# Fitting a minibinder to a Dialister sensory transduction regulator

The surface this minibinder covered was built mostly from beta strands. It mixed hydrophobic side chains with arginines, and it was bordered by tyrosine-bearing loops and the protein's C-terminal tail. The target was a bacterial sensory transduction regulator from Dialister, or possibly one domain of it. All structures and binding outcomes here were computer predictions, not measurements.

Target sequence: MSDNTIPFPQGNHTKNVKADMFEKYMKDEGLNFFRRQETHDSYDTIVFMTAIPAGKHHKLVAAVITDNSMYTLLRIHLGTAPKGPARKTFLAFLNDLNAHHAIVKYSIGSDENVFLDVTFTTRPENFDPATIRTTMDIVVYQLSQTYDDIARRLDKPGDETNGFSL

Starting binder, 63 residues: MSAAALGLFLVAALGPDEAVEAAERRARGRGRPVDDELEPTYALFRMLAEWGDRYLGLPPDPR

In the starting model, the binder's first helix lay against target Val61, His77 and the tail, and its second helix met target Arg35. The third crossed the strands, touching target Met49, Ile65 and Arg75. Each variant below was made from, and compared with, the best design up to that point, called the parent. Mutations always refer to the binder.

## 1. Asp17Leu

Honestly, the Asp17Leu mutant looked like a step backward in predicted binding. In the parent, this helix 2 aspartate formed a salt bridge with target Arg35. With leucine, the binder could not be placed reliably. A bulky, greasy group may have suited that charged neighborhood poorly, though this did not prove the salt bridge was essential. Asp17 stayed.

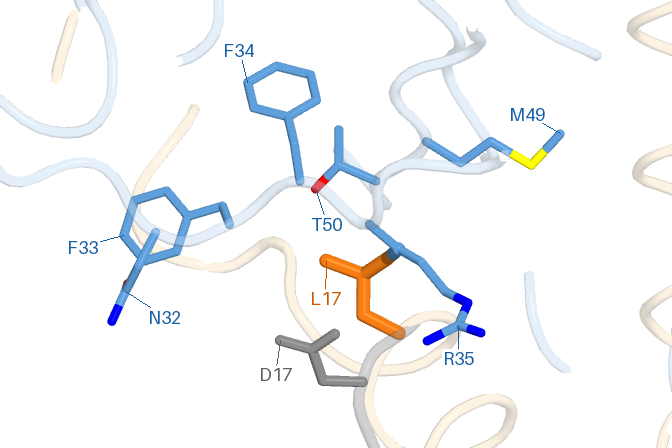
Asp17Leu near target Phe33, Arg35 and Met49, with the old side chain gray, the new one orange and target residues blue. Here and below, any dashes link polar atoms that lie close in one sampled model; the discussion ignores those that don't recur across predictions.

## 2. Thr41Ile

The Thr41Ile variant was predicted to bind the target better. The helix 3 threonine had made no consistent contact, while isoleucine just grazed target Met49. Elsewhere, binder Tyr55 lost its packing against target Tyr71. Such modest contact changes explained little, although isoleucine's more hydrophobic surface and greater liking for helices may have helped. This variant became the parent.

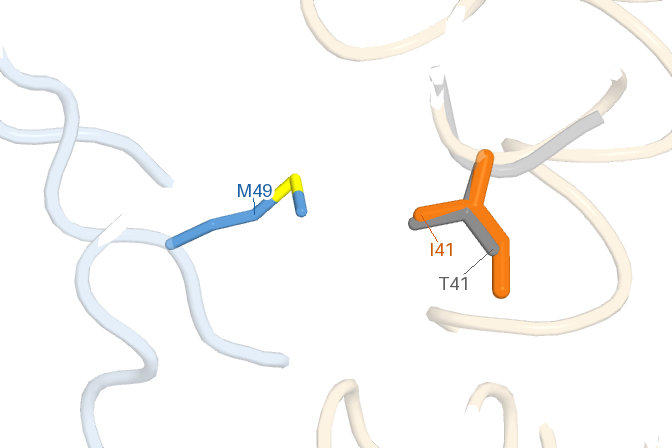
Thr41Ile beside target Met49.

## 3. Phe45Val

Phe45Val left the design a stronger binder in the model. The helix 3 phenylalanine had rested on target Gln37 and Val47, and valine kept both while adding Met49. The pose shifted as well: binder Ala12 reached target Leu60, binder Arg54 paired with target Asp41, and binder Leu44 and Leu48 came off target Met49.

Trimming the large ring plausibly let the binder settle more comfortably onto the strands. Val45 was carried forward.

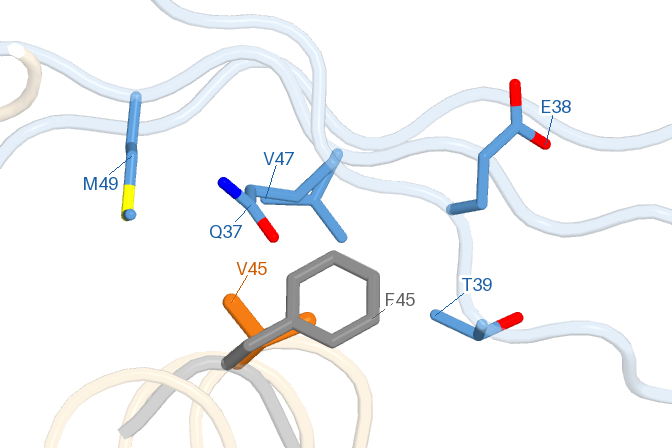
Phe45Val with target Gln37, Val47 and Met49.

## 4. Leu48His

My read on the Leu48His prediction was a probable loss in affinity. This helix 3 leucine had packed against target Arg75 and hydrogen-bonded to it through the backbone. Histidine touched target Met49, Val61, Ala63 and Arg75, but the hydrogen bond was gone.

Burying a polar ring among mostly hydrophobic groups costs it favorable interactions with water, which may have outweighed the broader packing. The parent kept Leu48.

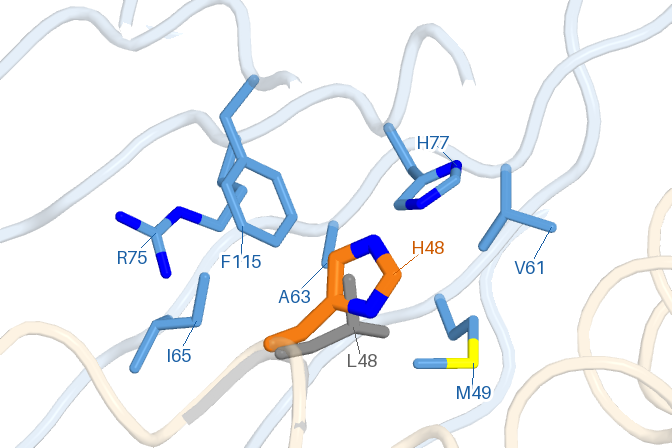
Leu48His among target Met49, Val61, Ala63 and Arg75.

## 5. Leu8Val and Ala23Leu

Incorporating Leu8Val and Ala23Leu boosted predicted affinity. In helix 1, the shorter Val8 held on to target His77 but gave up Val61. In helix 2, Leu23 reached Phe164 in the target's tail, where alanine had made no lasting contact. Binder Leu44 also regained target Met49.

Extra hydrophobic cover for the tail was a reasonable explanation, but neither mutation was tested alone. Both went into the new parent.

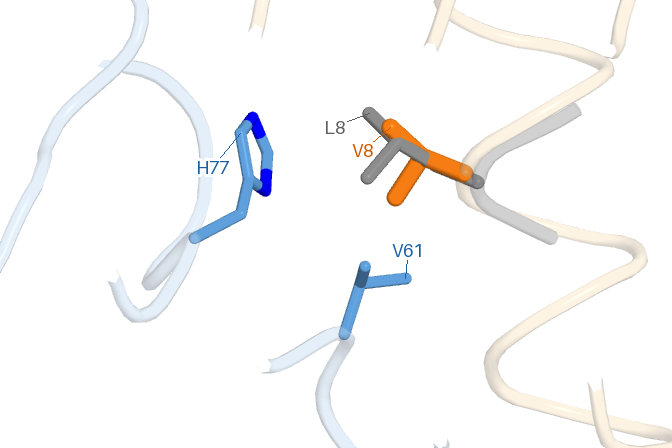
Leu8Val beside target Val61 and His77.

## 6. Phe9Arg and Trp51Asp

The Phe9Arg and Trp51Asp double mutant honestly looked like a wash in the model. Binder Phe9 had lain against Glu160, Thr161 and Leu166 of the target's tail. Arginine retained Leu166 and hydrogen-bonded to the backbone of target Gly158.

On helix 3, Trp51 had covered target Ile65, Tyr71, Thr72 and Leu73, whereas aspartate only brushed target Tyr43. New hydrogen bonds, including one from binder Tyr55 to target Asp67, may have compensated, or the aromatic rings may have contributed little. Neither mutation was kept.

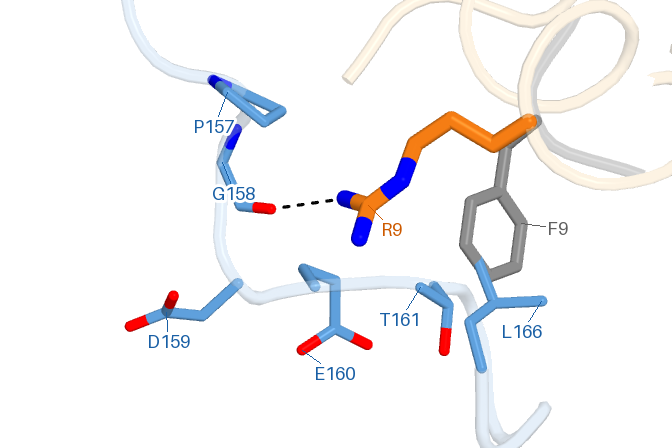
Phe9Arg with target Gly158, Glu160, Thr161 and Leu166.

## 7. Gly15Arg

The Gly15Arg variant was predicted to bind far worse. The glycine sat in the loop between the binder's first two helices, in glancing contact with target Ala51. Arginine produced no trustworthy pose, so there were no new contacts to inspect. The turn probably needed glycine's small size or its unusual backbone freedom. Gly15 remained.

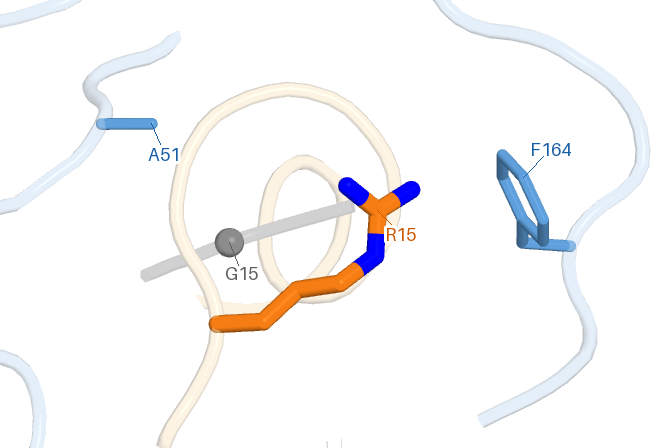
Gly15Arg near target Ala51 and Phe164.

## 8. Val20Asn and Leu23Tyr

Val20Asn with Leu23Tyr left the design a much weaker binder by prediction. On the parent's second helix, Val20 had leaned on target Arg35 and Leu23 on target Phe164. The variant had no dependable placement on the target.

Asparagine is polar and a poor helix former, while tyrosine may have been too bulky. Either or both could have been responsible, and the pair was dropped.

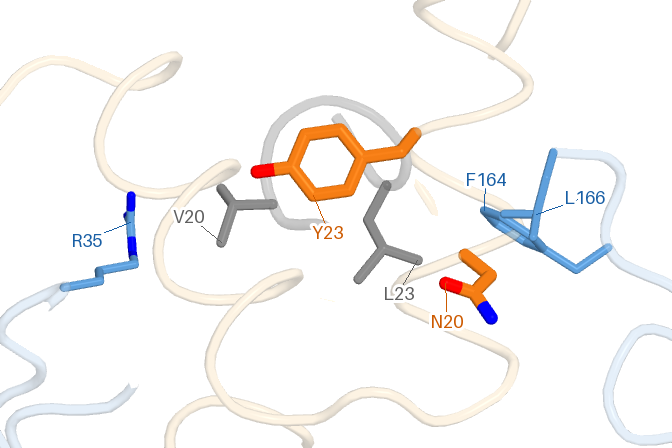
Val20Asn and Leu23Tyr, with the variant laid onto the parent's pose, near target Arg35, Phe164 and Leu166.

## 9. Leu48Phe and Pro59Asp

My read on Leu48Phe plus Pro59Asp was no real difference in computed affinity. Binder Leu48 had packed against target Ala63 and Arg75. Phenylalanine added target Val61, Ile65, His77 and Phe115 while preserving the backbone hydrogen bond to Arg75. In the binder's final loop, Asp59 lost proline's faint touch on target Tyr71.

The site seemed to have room for a larger hydrophobic group, although opposing effects of the two mutations could not be excluded. The parent was unchanged.

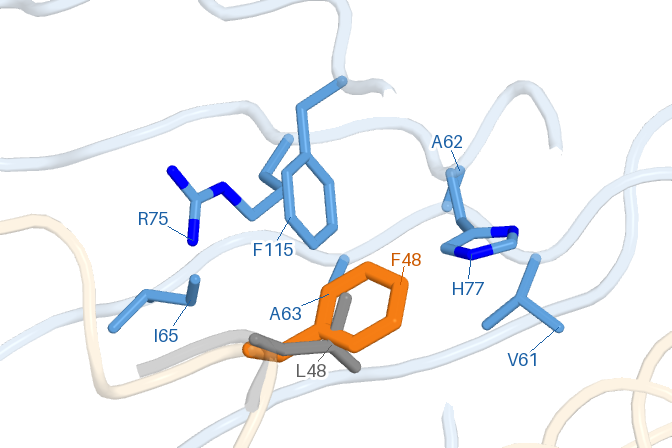
Leu48Phe among target Val61, Ala63, Ile65, Arg75, His77 and Phe115.

## 10. Asp17Gly

Incorporating Asp17Gly did not appreciably alter predicted affinity. The salt bridge to target Arg35 gave way to a marginal contact, while binder Ala22 and Arg26 picked up interactions with the target's tail.

The bridge therefore looked dispensable, suggesting that the trouble with Asp17Leu had come more from adding leucine than from removing the charge. Glycine was not adopted.

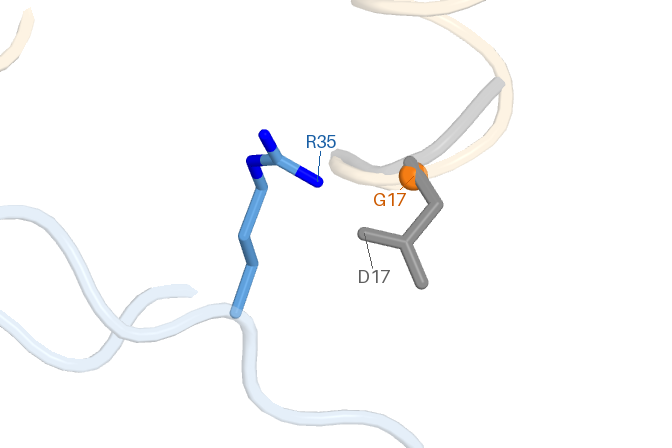
Asp17Gly beside target Arg35.

## 11. Trp51Asp

Honestly, Trp51Asp alone looked like a wash for predicted binding. Tryptophan's packing against target Ile65, Tyr71, Thr72 and Leu73 vanished, and aspartate found no stable partner. Binder Glu50 also lost a backbone hydrogen bond to target Arg75, while binder Ala22 gained target Leu166.

The contacts did not explain why this cost so little. The big ring was apparently less important than its footprint implied, but the parent stayed as it was.

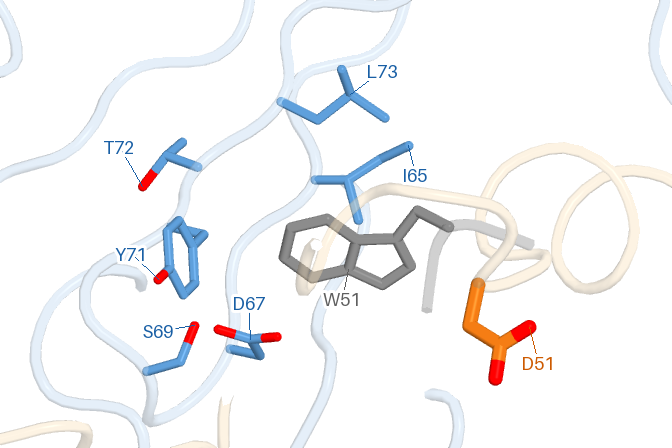
Trp51Asp with target Ile65, Tyr71, Thr72 and Leu73.

## 12. Leu48Glu

The Leu48Glu variant bound far worse in the model. Like leucine, glutamate touched target Ala63 and Arg75, and it added Ile65, but the backbone hydrogen bond to Arg75 disappeared. Contacts with the target's tail also rearranged.

Despite the neighboring arginine, no salt bridge appeared. An unpaired charge on a hydrophobic patch was the likely penalty, consistent with the milder loss for histidine and the tolerance of phenylalanine. Leu48 was retained.

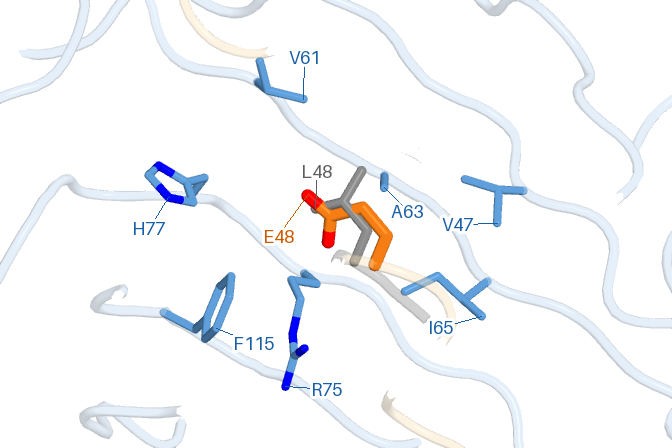
Leu48Glu among target Val61, Ala63, Ile65 and Arg75.

## 13. Met1Lys and Trp51Ile

Met1Lys and Trp51Ile left the design about as good a binder, according to the prediction. At the binder's N-terminus, lysine rested on target Asp159 where methionine had met Glu160. Binder Ile51 kept only target Leu73 from tryptophan's patch. This again suggested that broad packing at position 51 was optional. Neither change was carried forward.

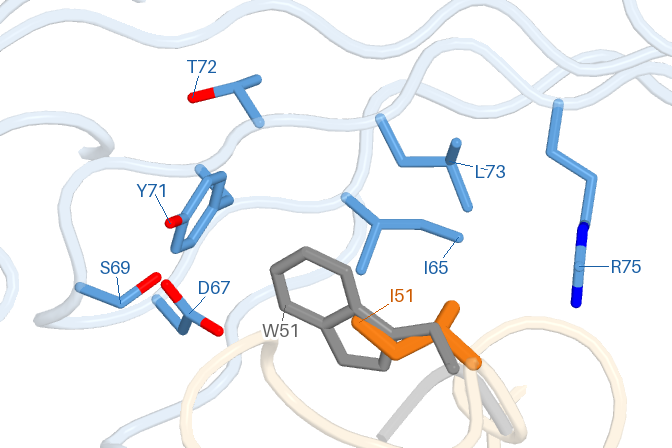
Trp51Ile near target Ile65, Tyr71 and Leu73.

## 14. Trp51Phe and Asp61Arg

My read on Trp51Phe with Asp61Arg was essentially unchanged predicted affinity. The smaller ring held target Ile65 and Leu73 but let go of Tyr71 and Thr72. In the binder's final loop, Asp61 had skimmed target Met70, and arginine made no persistent contact. Both positions seemed permissive in this pose, and the parent stood.

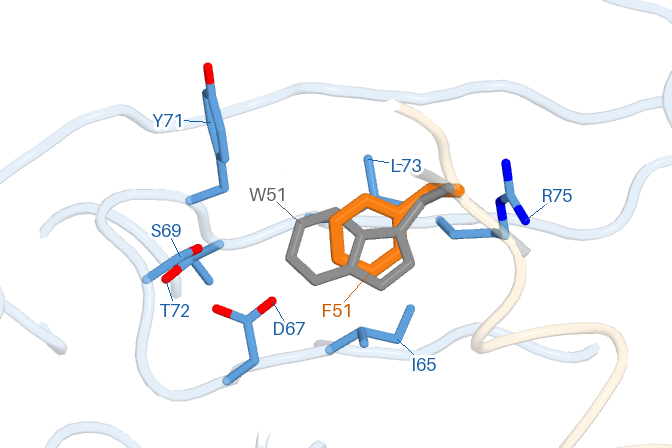
Trp51Phe with target Ile65, Tyr71, Thr72 and Leu73.

## 15. Trp51Asp and Asp53Arg

Incorporating Trp51Asp and Asp53Arg raised predicted affinity. The pose shifted, and binder Asp51 traded tryptophan's hydrophobic patch for a salt bridge with target Arg75 and hydrogen bonds to the side chain and backbone of target Ser110. Nearby on helix 3, Asp53 had lacked a regular partner, but arginine packed against target Tyr43 and formed a salt bridge with target Asp67. Binder Tyr55 also gained target Leu73 and Lys105.

Trp51Asp alone had been neutral in this same parent, so adding Asp53Arg made the difference, perhaps by favoring a pose in which both charges found partners. Whether it would have helped without Asp51 went untested. Both mutations entered the parent.

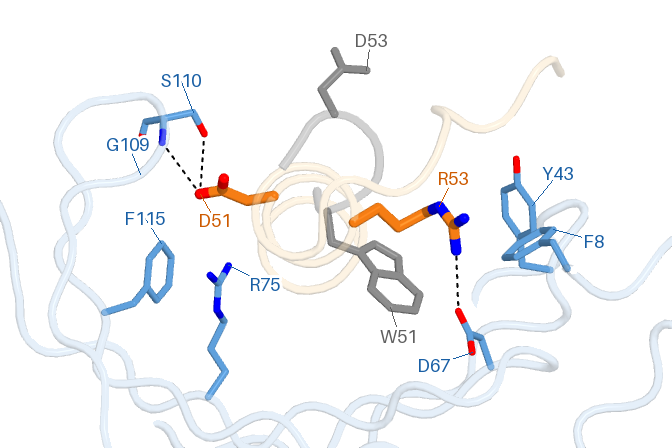
Trp51Asp and Asp53Arg, with the old binder laid onto the new pose, near target Tyr43, Asp67, Arg75 and Ser110.

## 16. Leu58Met and Pro62Asp

The Leu58Met and Pro62Asp mutant looked, honestly, like a wash in the prediction. In the binder's final loop, methionine kept leucine's contact with target Tyr71 and added target Phe8 and Tyr43, while Asp62 lost proline's packing on that same Tyr43. Binder Arg53 switched its salt bridge from target Asp67 to Asp41, and binder Pro60 lost a backbone hydrogen bond to target Tyr43. Gains and losses may have cancelled, and neither mutation was kept.

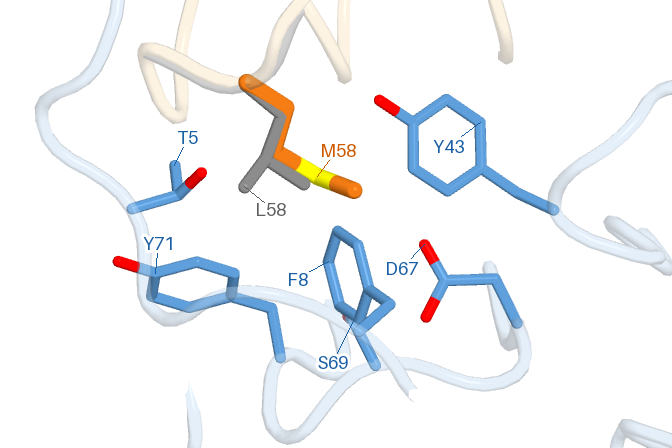
Leu58Met with target Phe8, Tyr43 and Tyr71.

## What this target wants from a binder

The best design overall was variant 15, with far better predicted binding than the start. It carried Leu8Val, Ala23Leu, Thr41Ile, Phe45Val, Trp51Asp and Asp53Arg.

Final binder: MSAAALGVFLVAALGPDEAVEALERRARGRGRPVDDELEPIYALVRMLAEDGRRYLGLPPDPR

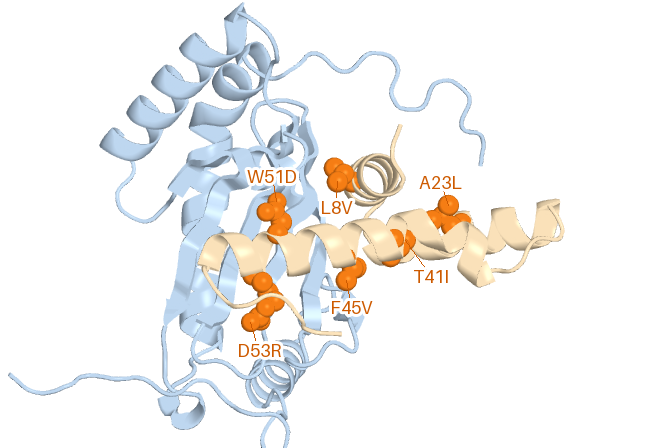
The whole final complex, with the target pale blue, the binder pale orange and side chains that differ from the start as orange spheres.

The predictions favored a hydrophobic face on helix 3, with binder Leu44, Val45, Met47 and Leu48 lying against target Val47, Met49, Arg75 and Phe115. Compact valine beat phenylalanine at binder position 45, and isoleucine beat threonine at 41. Position 48 called for a nonpolar side chain, either leucine or apparently phenylalanine.

Beside that face, they favored complementary charges introduced together: binder Asp51 facing target Arg75, and binder Arg53 facing target Asp67. In the confidently modelled final interface, the binder's last loop also lay along target His40 to Tyr43. Binder Val8 and Val11 met target His77 and Val61, binder Pro16, Asp17 and Val20 gathered around target Arg35, and the first two helices both held the target's tail.

The predictions argued against histidine or glutamate at binder position 48, arginine in place of Gly15, leucine at 17, and Asn20 combined with Tyr23. They also warned against judging a residue by its contacts alone. The binder's well-packed Trp51 could be replaced at little predicted cost, while its barely engaged Gly15 could not take an arginine.